# A nanobody against a RelE family toxin

The surface our nanobody covers is a strand near the start of the target chain, together with the helices beside it. The target is a type II toxin-antitoxin system RelE family toxin from Ferroplasma acidiphilum. Every structure and outcome we discuss is computed, not measured.

Target sequence: MTFEIVLTNEAENFIKKCDKDIRNRILKSIRRLEDDPEIEKPLTSILTGLWSLRIVDYRAIYQIKNNKLTVVVIKIGHRKNVY

Starting nanobody: QVQLVESGGGLVQAGGSLRLSCAASGSTFGIERMGWYRQAPGKERELVAAITSGGSTNYADSVKGRFTISRDNAKNTVYLQMNSLKPEDTAVYYCNFLKLNEGFGFRIRVAYWGKGTPVTVSS

In silico complex, binder last:
């Protein structure tokens, strides 16, 4: 089952500003969500409904739209600042 | 970067009509889907209408037969013709563009939103 990846403008802008090496790592990690959007554990409490993909020192916050086979990457940031 | 500007909102009496416009500027190559969402006070944002680059349309059940989405690809503009307006159509209307970005080494889609245009339908 393959999911479509959709970025918010905020997530796209973060990726564009990254150095090439970091950008490539982020994109490779995000691409894994196409085939396995539940590769990480879902967030809990006030963040229920969201997921966090670990990318070295970064995190991508995303939402899974199972009805539409879509993953929306909402925000990307450093692990201490992204939540 | 894509910037979206909505226009055409305002106050209208029930049974009246409005036409919303949303023009995209900036890096507009690869726009695949354009649409309108709305959010009434205290409610979640909901899809109103969407149109693909191929011309396929999708409407919320609550607006079918009253609203028509159309586009002008040369101007990168989407329109929403709203007829037979009802007080329950009162909301802030947002346009949304879905653009394909190929510059990251694979195909990925990016969603852009306008600031919104308020529509008030009085009894």
């Amino acid at each position: 089952m393959t999911f479509e990846i959709v970025l918010t403008n905020e997530a796209e802008n973060f990726i564009k500003k990254c150095d090439k090496d970091i950008r490539n790592r982020i994109l490779k990690s995000i691409r894994r969500l196409e085939d396995d959007p539940e590769i990480e554990k879902p967030l809990t409490s006030i963040l229920t409904g969201l997921w966090s993909l670990r990318i070295v020192d970064y995190r991508a916050i995303y939402q899974i739209k199972n009805n539409k086979l879509t993953v929306v990457v909402i925000k990307i940031g450093h692990r201490k600042n992204v939540y | 970067q894509v910037q979206l500007v909505e226009s055409g909102g305002g106050l209208v009496q029930a049974g009246g009509s409005l036409r919303l416009s949303c023009a995209a500027s900036g890096s507009t190559f690869g726009i695949e889907r354009m649409g309108w969402y709305r959010q009434a006070p205290g409610k979640e944002r909901e899809l109103v209408a969407a149109i693909t680059s191929g011309g396929s349309t999708n409407y919320a059940d609550s607006v079918k037969g009253r609203f028509t989405i159309s586009r002008d690809n040369a101007k990168n503009t989407v329109y929403l013709q709203m007829n037979s307006l009802k007080p329950e159509d009162t909301a802030v209307y947002y346009c949304n563009f879905l653009k394909l970005n190929e510059g990251f080494g694979f195909r990925i889609r990016v969603a852009y939103w306008g600031k919104g245009t308020p529509v008030t339908v009085s009894s």

Numbering is sequential along each chain, with no antibody scheme. At the start, the binder's CDR3 loop makes most of the contacts: F104 and F106 lie against the helices, while residues 108 to 112 follow the strand. Each mutant is made from the best design so far, which we call the reference.

1. We begin with F to K at position 104 and V to N at position 110. The predicted verdict: a greatly impaired binder. The phenylalanine lay against target E12, I15, K16, R23 and L27, and the valine against L7 and E12. The mutant cannot be placed reliably. Polar replacements probably suit these sites poorly, but we cannot divide the blame.

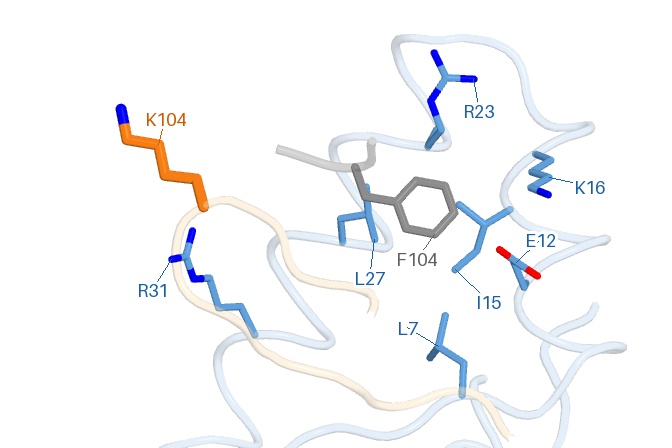
F to K at position 104, overlaid on the earlier pose, with the old side chain gray, the new one orange and target residues, including I15, K16 and L27, blue. The close-ups each come from a single predicted structure, whose polar contacts are dashed; a bond that most other predictions lack is treated as absent in the text.

2. So, R to Y at position 109 with A to L at position 111, versus the reference: the mutant is predicted to bind tighter. Tyrosine gives up arginine's salt bridge to target E4, but adds packing against V6 and a backbone hydrogen bond to I5. Both positions keep their backbone bonds to target L7. A closer fit along the strand may explain the gain, and we carry both mutations forward.

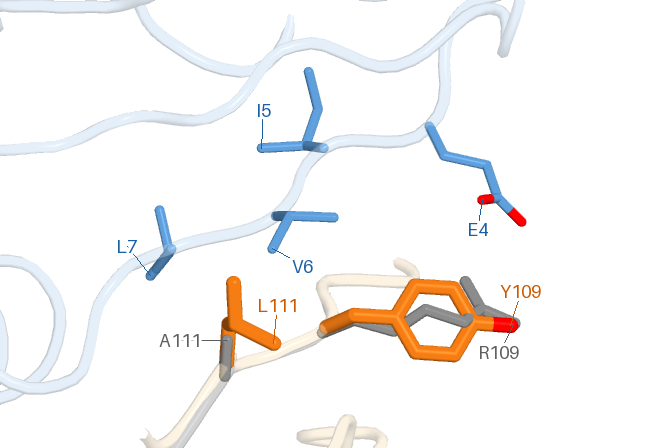
R to Y at position 109 and A to L at position 111, beside target E4 through L7.

3. The binder bearing R to K at position 107 outperforms the reference in the prediction. Arginine only grazed target E34, and lysine, also positive, grazes I5 and E34. Such faint contacts do not explain the gain. The lysine joins the reference.

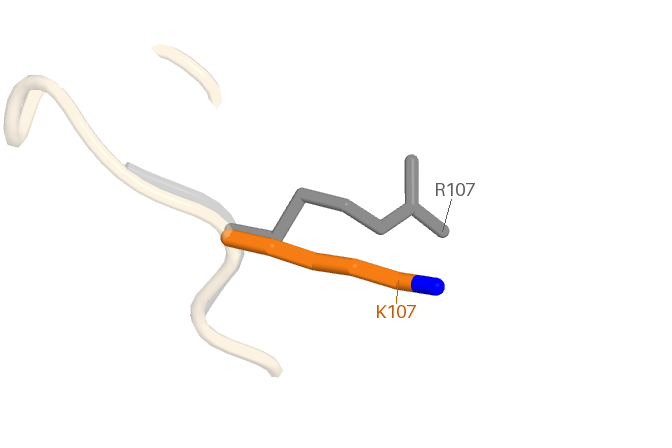
R to K at position 107, with no target residue near enough to draw.

4. With F to S at position 106, the binder is expected to grip the target worse. The ring rested against target L27, R31 and E34, whereas serine just brushes R31. Even charged residues offer carbon chains to pack against, and serine is probably too small to cover them.

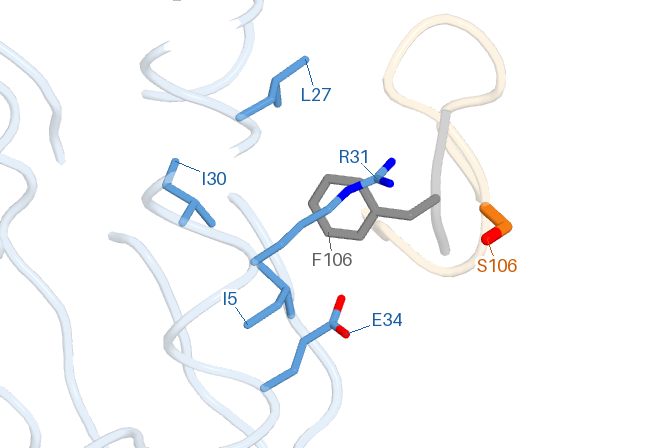
F to S at position 106, near target L27, R31 and E34.

5. Change L to V at position 111, and the modelled binder now binds more readily. The backbone bond to target L7 stays, and valine adds packing against V6, although binder L98 loses V6 and binder F104 loses L7. Valine's branched shape favors strands, which may suit this stretch. This mutant becomes the reference.

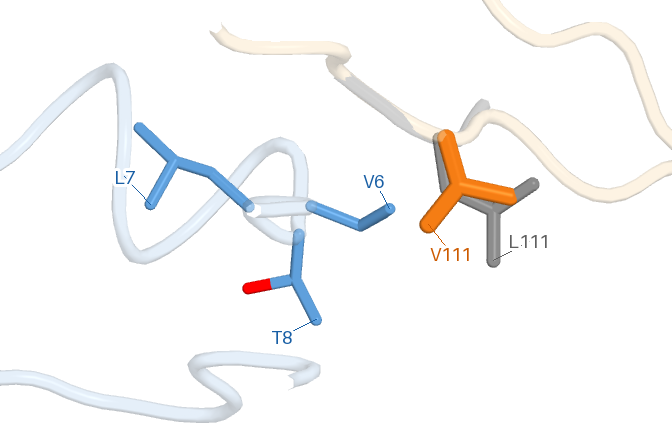
L to V at position 111, beside target V6, L7 and T8.

6. Next is V to Y at position 110. The predicted verdict: a greatly impaired binder. Tyrosine still meets target L7 and E12, but binder N101 loses its hydrogen bond to E12, and binder F104 loses E12 and I15. The larger ring seems to displace its neighbors, at a cost that a new backbone bond from binder G105 to target R31 does not repay.

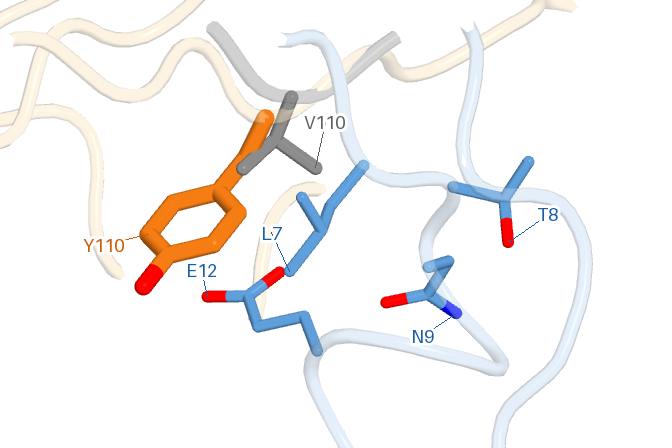
V to Y at position 110, among target L7, T8, N9 and E12.

7. So, Y to A at position 109 versus the reference: computed binding is weaker. Packing against target V6 disappears, and the pose shifts, moving the backbone bonds from target I5 and L7 to L7 and N9. The reference's salt bridge from binder R33 to target E4 goes too, as does binder N101's bond to E12. A large side chain here may help keep the strands aligned.

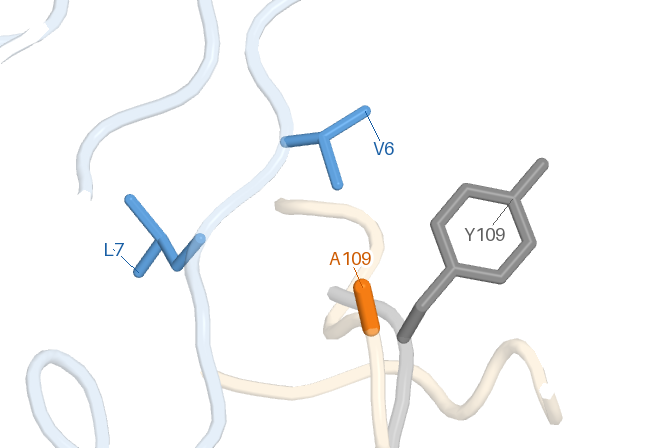
Y to A at position 109, near target V6 and L7, with the old binder overlaid on the new pose.

8. The binder bearing R to L at position 33, in CDR1, falls far below the reference in predicted binding. Arginine formed a salt bridge with target E4, while leucine finds no lasting contact. Binder K107 pairs with E4 instead, apparently an inadequate substitute.

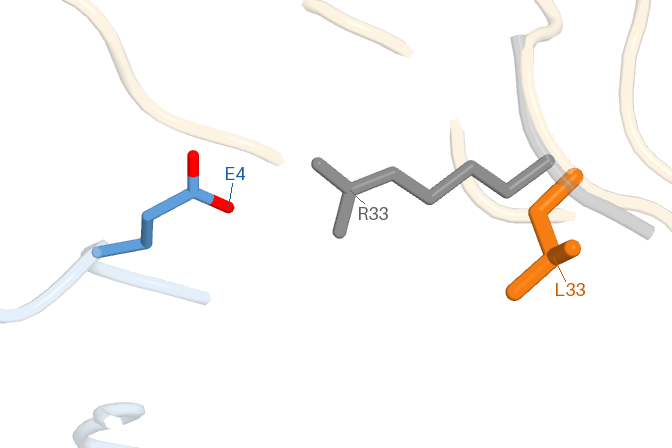
R to L at position 33, with target E4.

9. With R to S at position 33, the modelled grip is worse. Again the bridge to target E4 passes to binder K107, and the new residue makes no stable contact. Both replacements point to the value of arginine's charge here, though the contacts do not tell us why serine costs less than leucine.

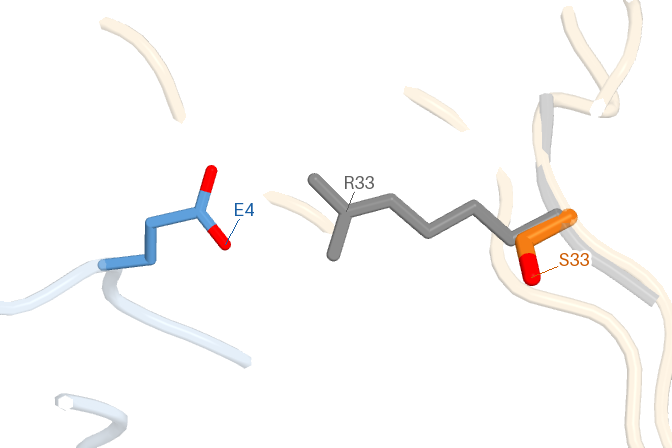
R to S at position 33, with target E4.

10. Change Y to F at position 109 and Y to A at position 112, and the binder is predicted to bind less readily. Phenylalanine preserves the strand contacts and adds packing against target E4. Alanine loses tyrosine's hydrogen bond to target E12 and most of its contact with N9. That makes position 112 the likelier cause, though neither mutation is isolated.

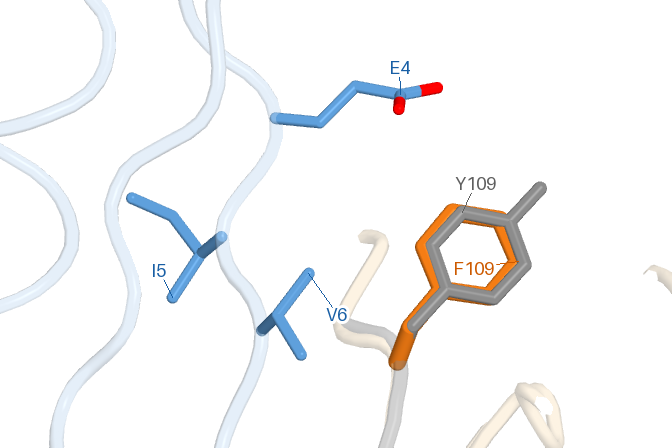
Y to F at position 109, beside target E4, I5 and V6.

11. Now take Y to D at position 112. The computed verdict: a severely impaired binder. Aspartate still touches target N9 and even hydrogen bonds to it, but the bond to E12 is gone, along with binder R33's bridge to E4. A negative charge near acidic E12 is plausibly repelled.

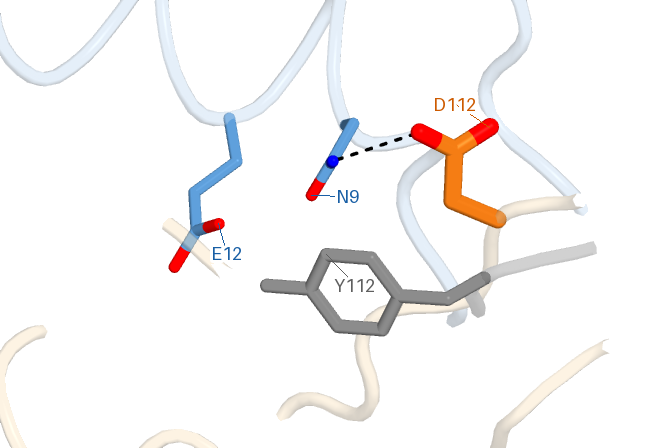
Y to D at position 112, near target N9 and E12.

12. So, E to D at position 32 with V to Y at position 110, versus the reference: predicted binding is weaker. As before, tyrosine keeps target L7 and E12 while binder N101 and F104 lose contacts. The setback is smaller than with tyrosine alone, which the contacts leave unexplained, since neither residue at position 32 steadily touches the target.

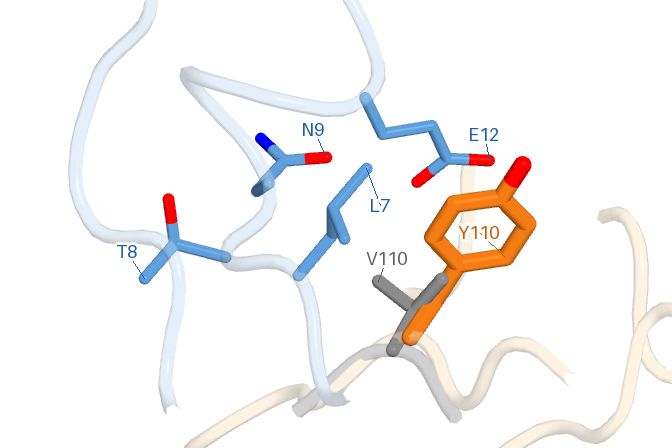
V to Y at position 110, with target L7, T8, N9 and E12.

13. The binder bearing G to D at position 105 is predicted to underperform the reference. Glycine lightly touched target R31. Aspartate forms no salt bridge with it, nor any persistent contact, and binder F104 loses target E12. The loop may need glycine's flexibility to seat the rings on either side.

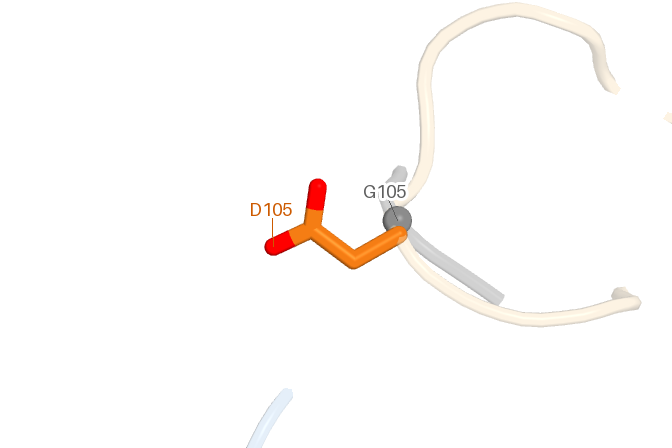
G to D at position 105, with no target residue close enough to show.

14. With F to L at position 104, the expected grip is far worse. Phenylalanine spanned target E12, I15, K16 and L27, but leucine reaches only L27. Being hydrophobic is apparently not enough: this site seems to need the breadth of the ring.

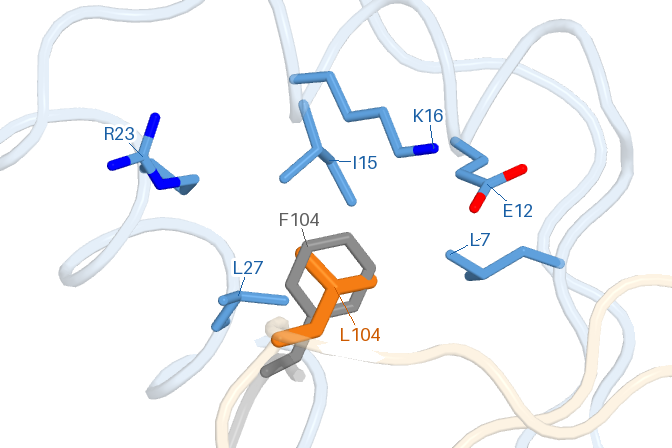
F to L at position 104, among target E12, I15, K16 and L27.

15. Change Y to R at position 109 and V to T at position 110, and the modelled binder binds less readily. Arginine gives up target V6 and bridges to E4, while binder R33 loses its own bridge. Threonine gains a hydrogen bond to target E12 but leaves L7. The new polar contacts seem not to repay what is lost.

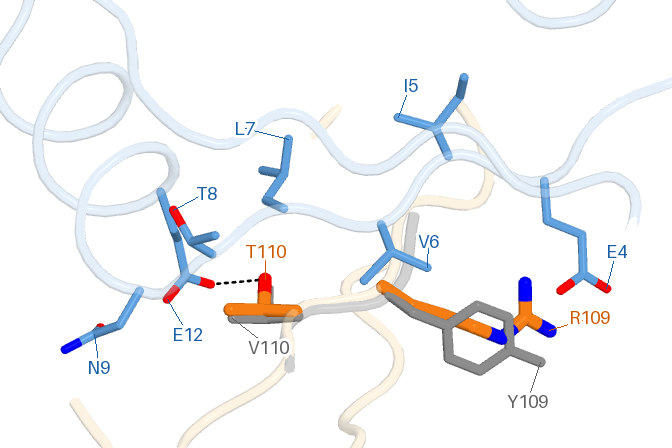
Y to R at position 109 and V to T at position 110, along target E4 through N9 and E12.

16. Consider Y to V at position 109 with V to M at position 110. The predicted verdict: a greatly impaired binder. Valine keeps target V6, but its backbone bonds move to L7 and N9, as alanine's did. Methionine trades target L7 and E12 for N9, and binder R33 and N101 lose their polar links. The strand pairing appears to slip, and either mutation could contribute.

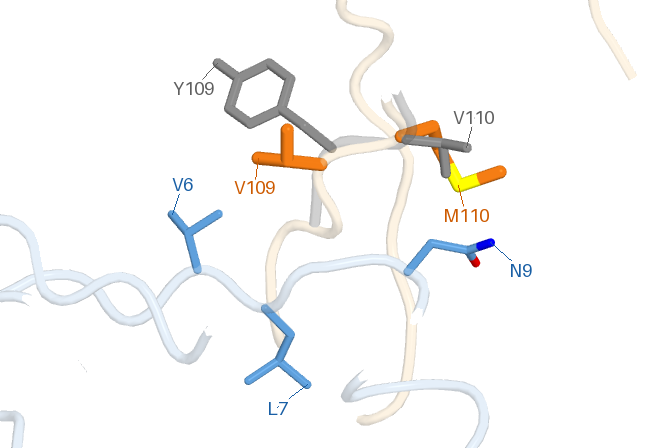
Y to V at position 109 and V to M at position 110, near target V6, L7 and N9, with the old binder overlaid on the new pose.

17. So, Y to E at position 112 versus the reference: the mutant is computed to bind more weakly. Glutamate keeps the packing against target N9 but loses the hydrogen bond to E12. As with aspartate, an acid seems a poor partner for another acid.

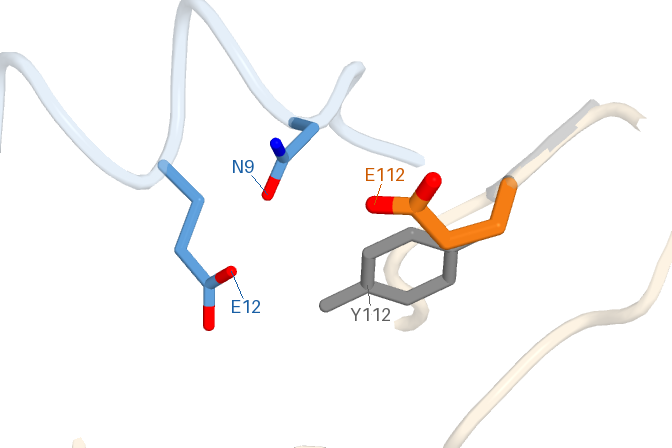
Y to E at position 112, near target N9 and E12.

The best design overall is mutant 5, predicted to bind far better than the start. Its net mutations are R to K at position 107, R to Y at position 109 and A to V at position 111.

Final nanobody: QVQLVESGGGLVQAGGSLRLSCAASGSTFGIERMGWYRQAPGKERELVAAITSGGSTNYADSVKGRFTISRDNAKNTVYLQMNSLKPEDTAVYYCNFLKLNEGFGFKIYVVYWGKGTPVTVSS

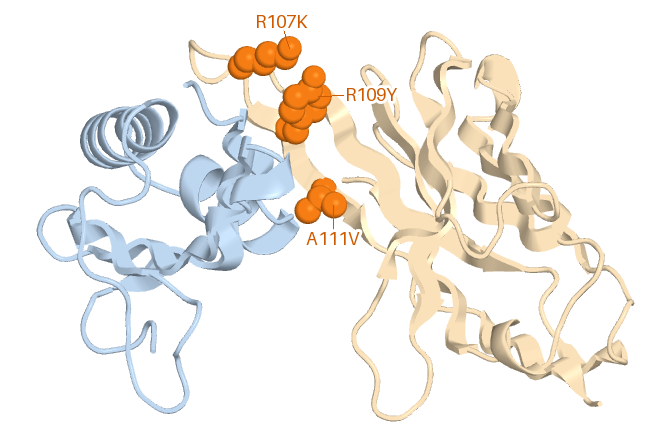
The final complex, with the target pale blue, the binder pale orange and side chains that differ from the start as orange spheres.

What, then, does this target want? The predictions favor a CDR3 that pairs backbone to backbone with target I5 and L7 and covers the strand with binder I108, Y109, V110 and V111. That means a large aromatic side chain at 109 and compact, nonpolar ones at 110 and 111. Against the helices, they favor phenylalanines at binder positions 104 and 106 with glycine between them, followed, for unclear reasons, by lysine at 107.

The target's acids are best met by binder R33 at E4, and by the hydrogen bonds of binder N101 and Y112 at E12. The predictions argue against shrinking the rings, adding bulk at 110, removing the arginine at 33, or placing an acid at 105 or 112.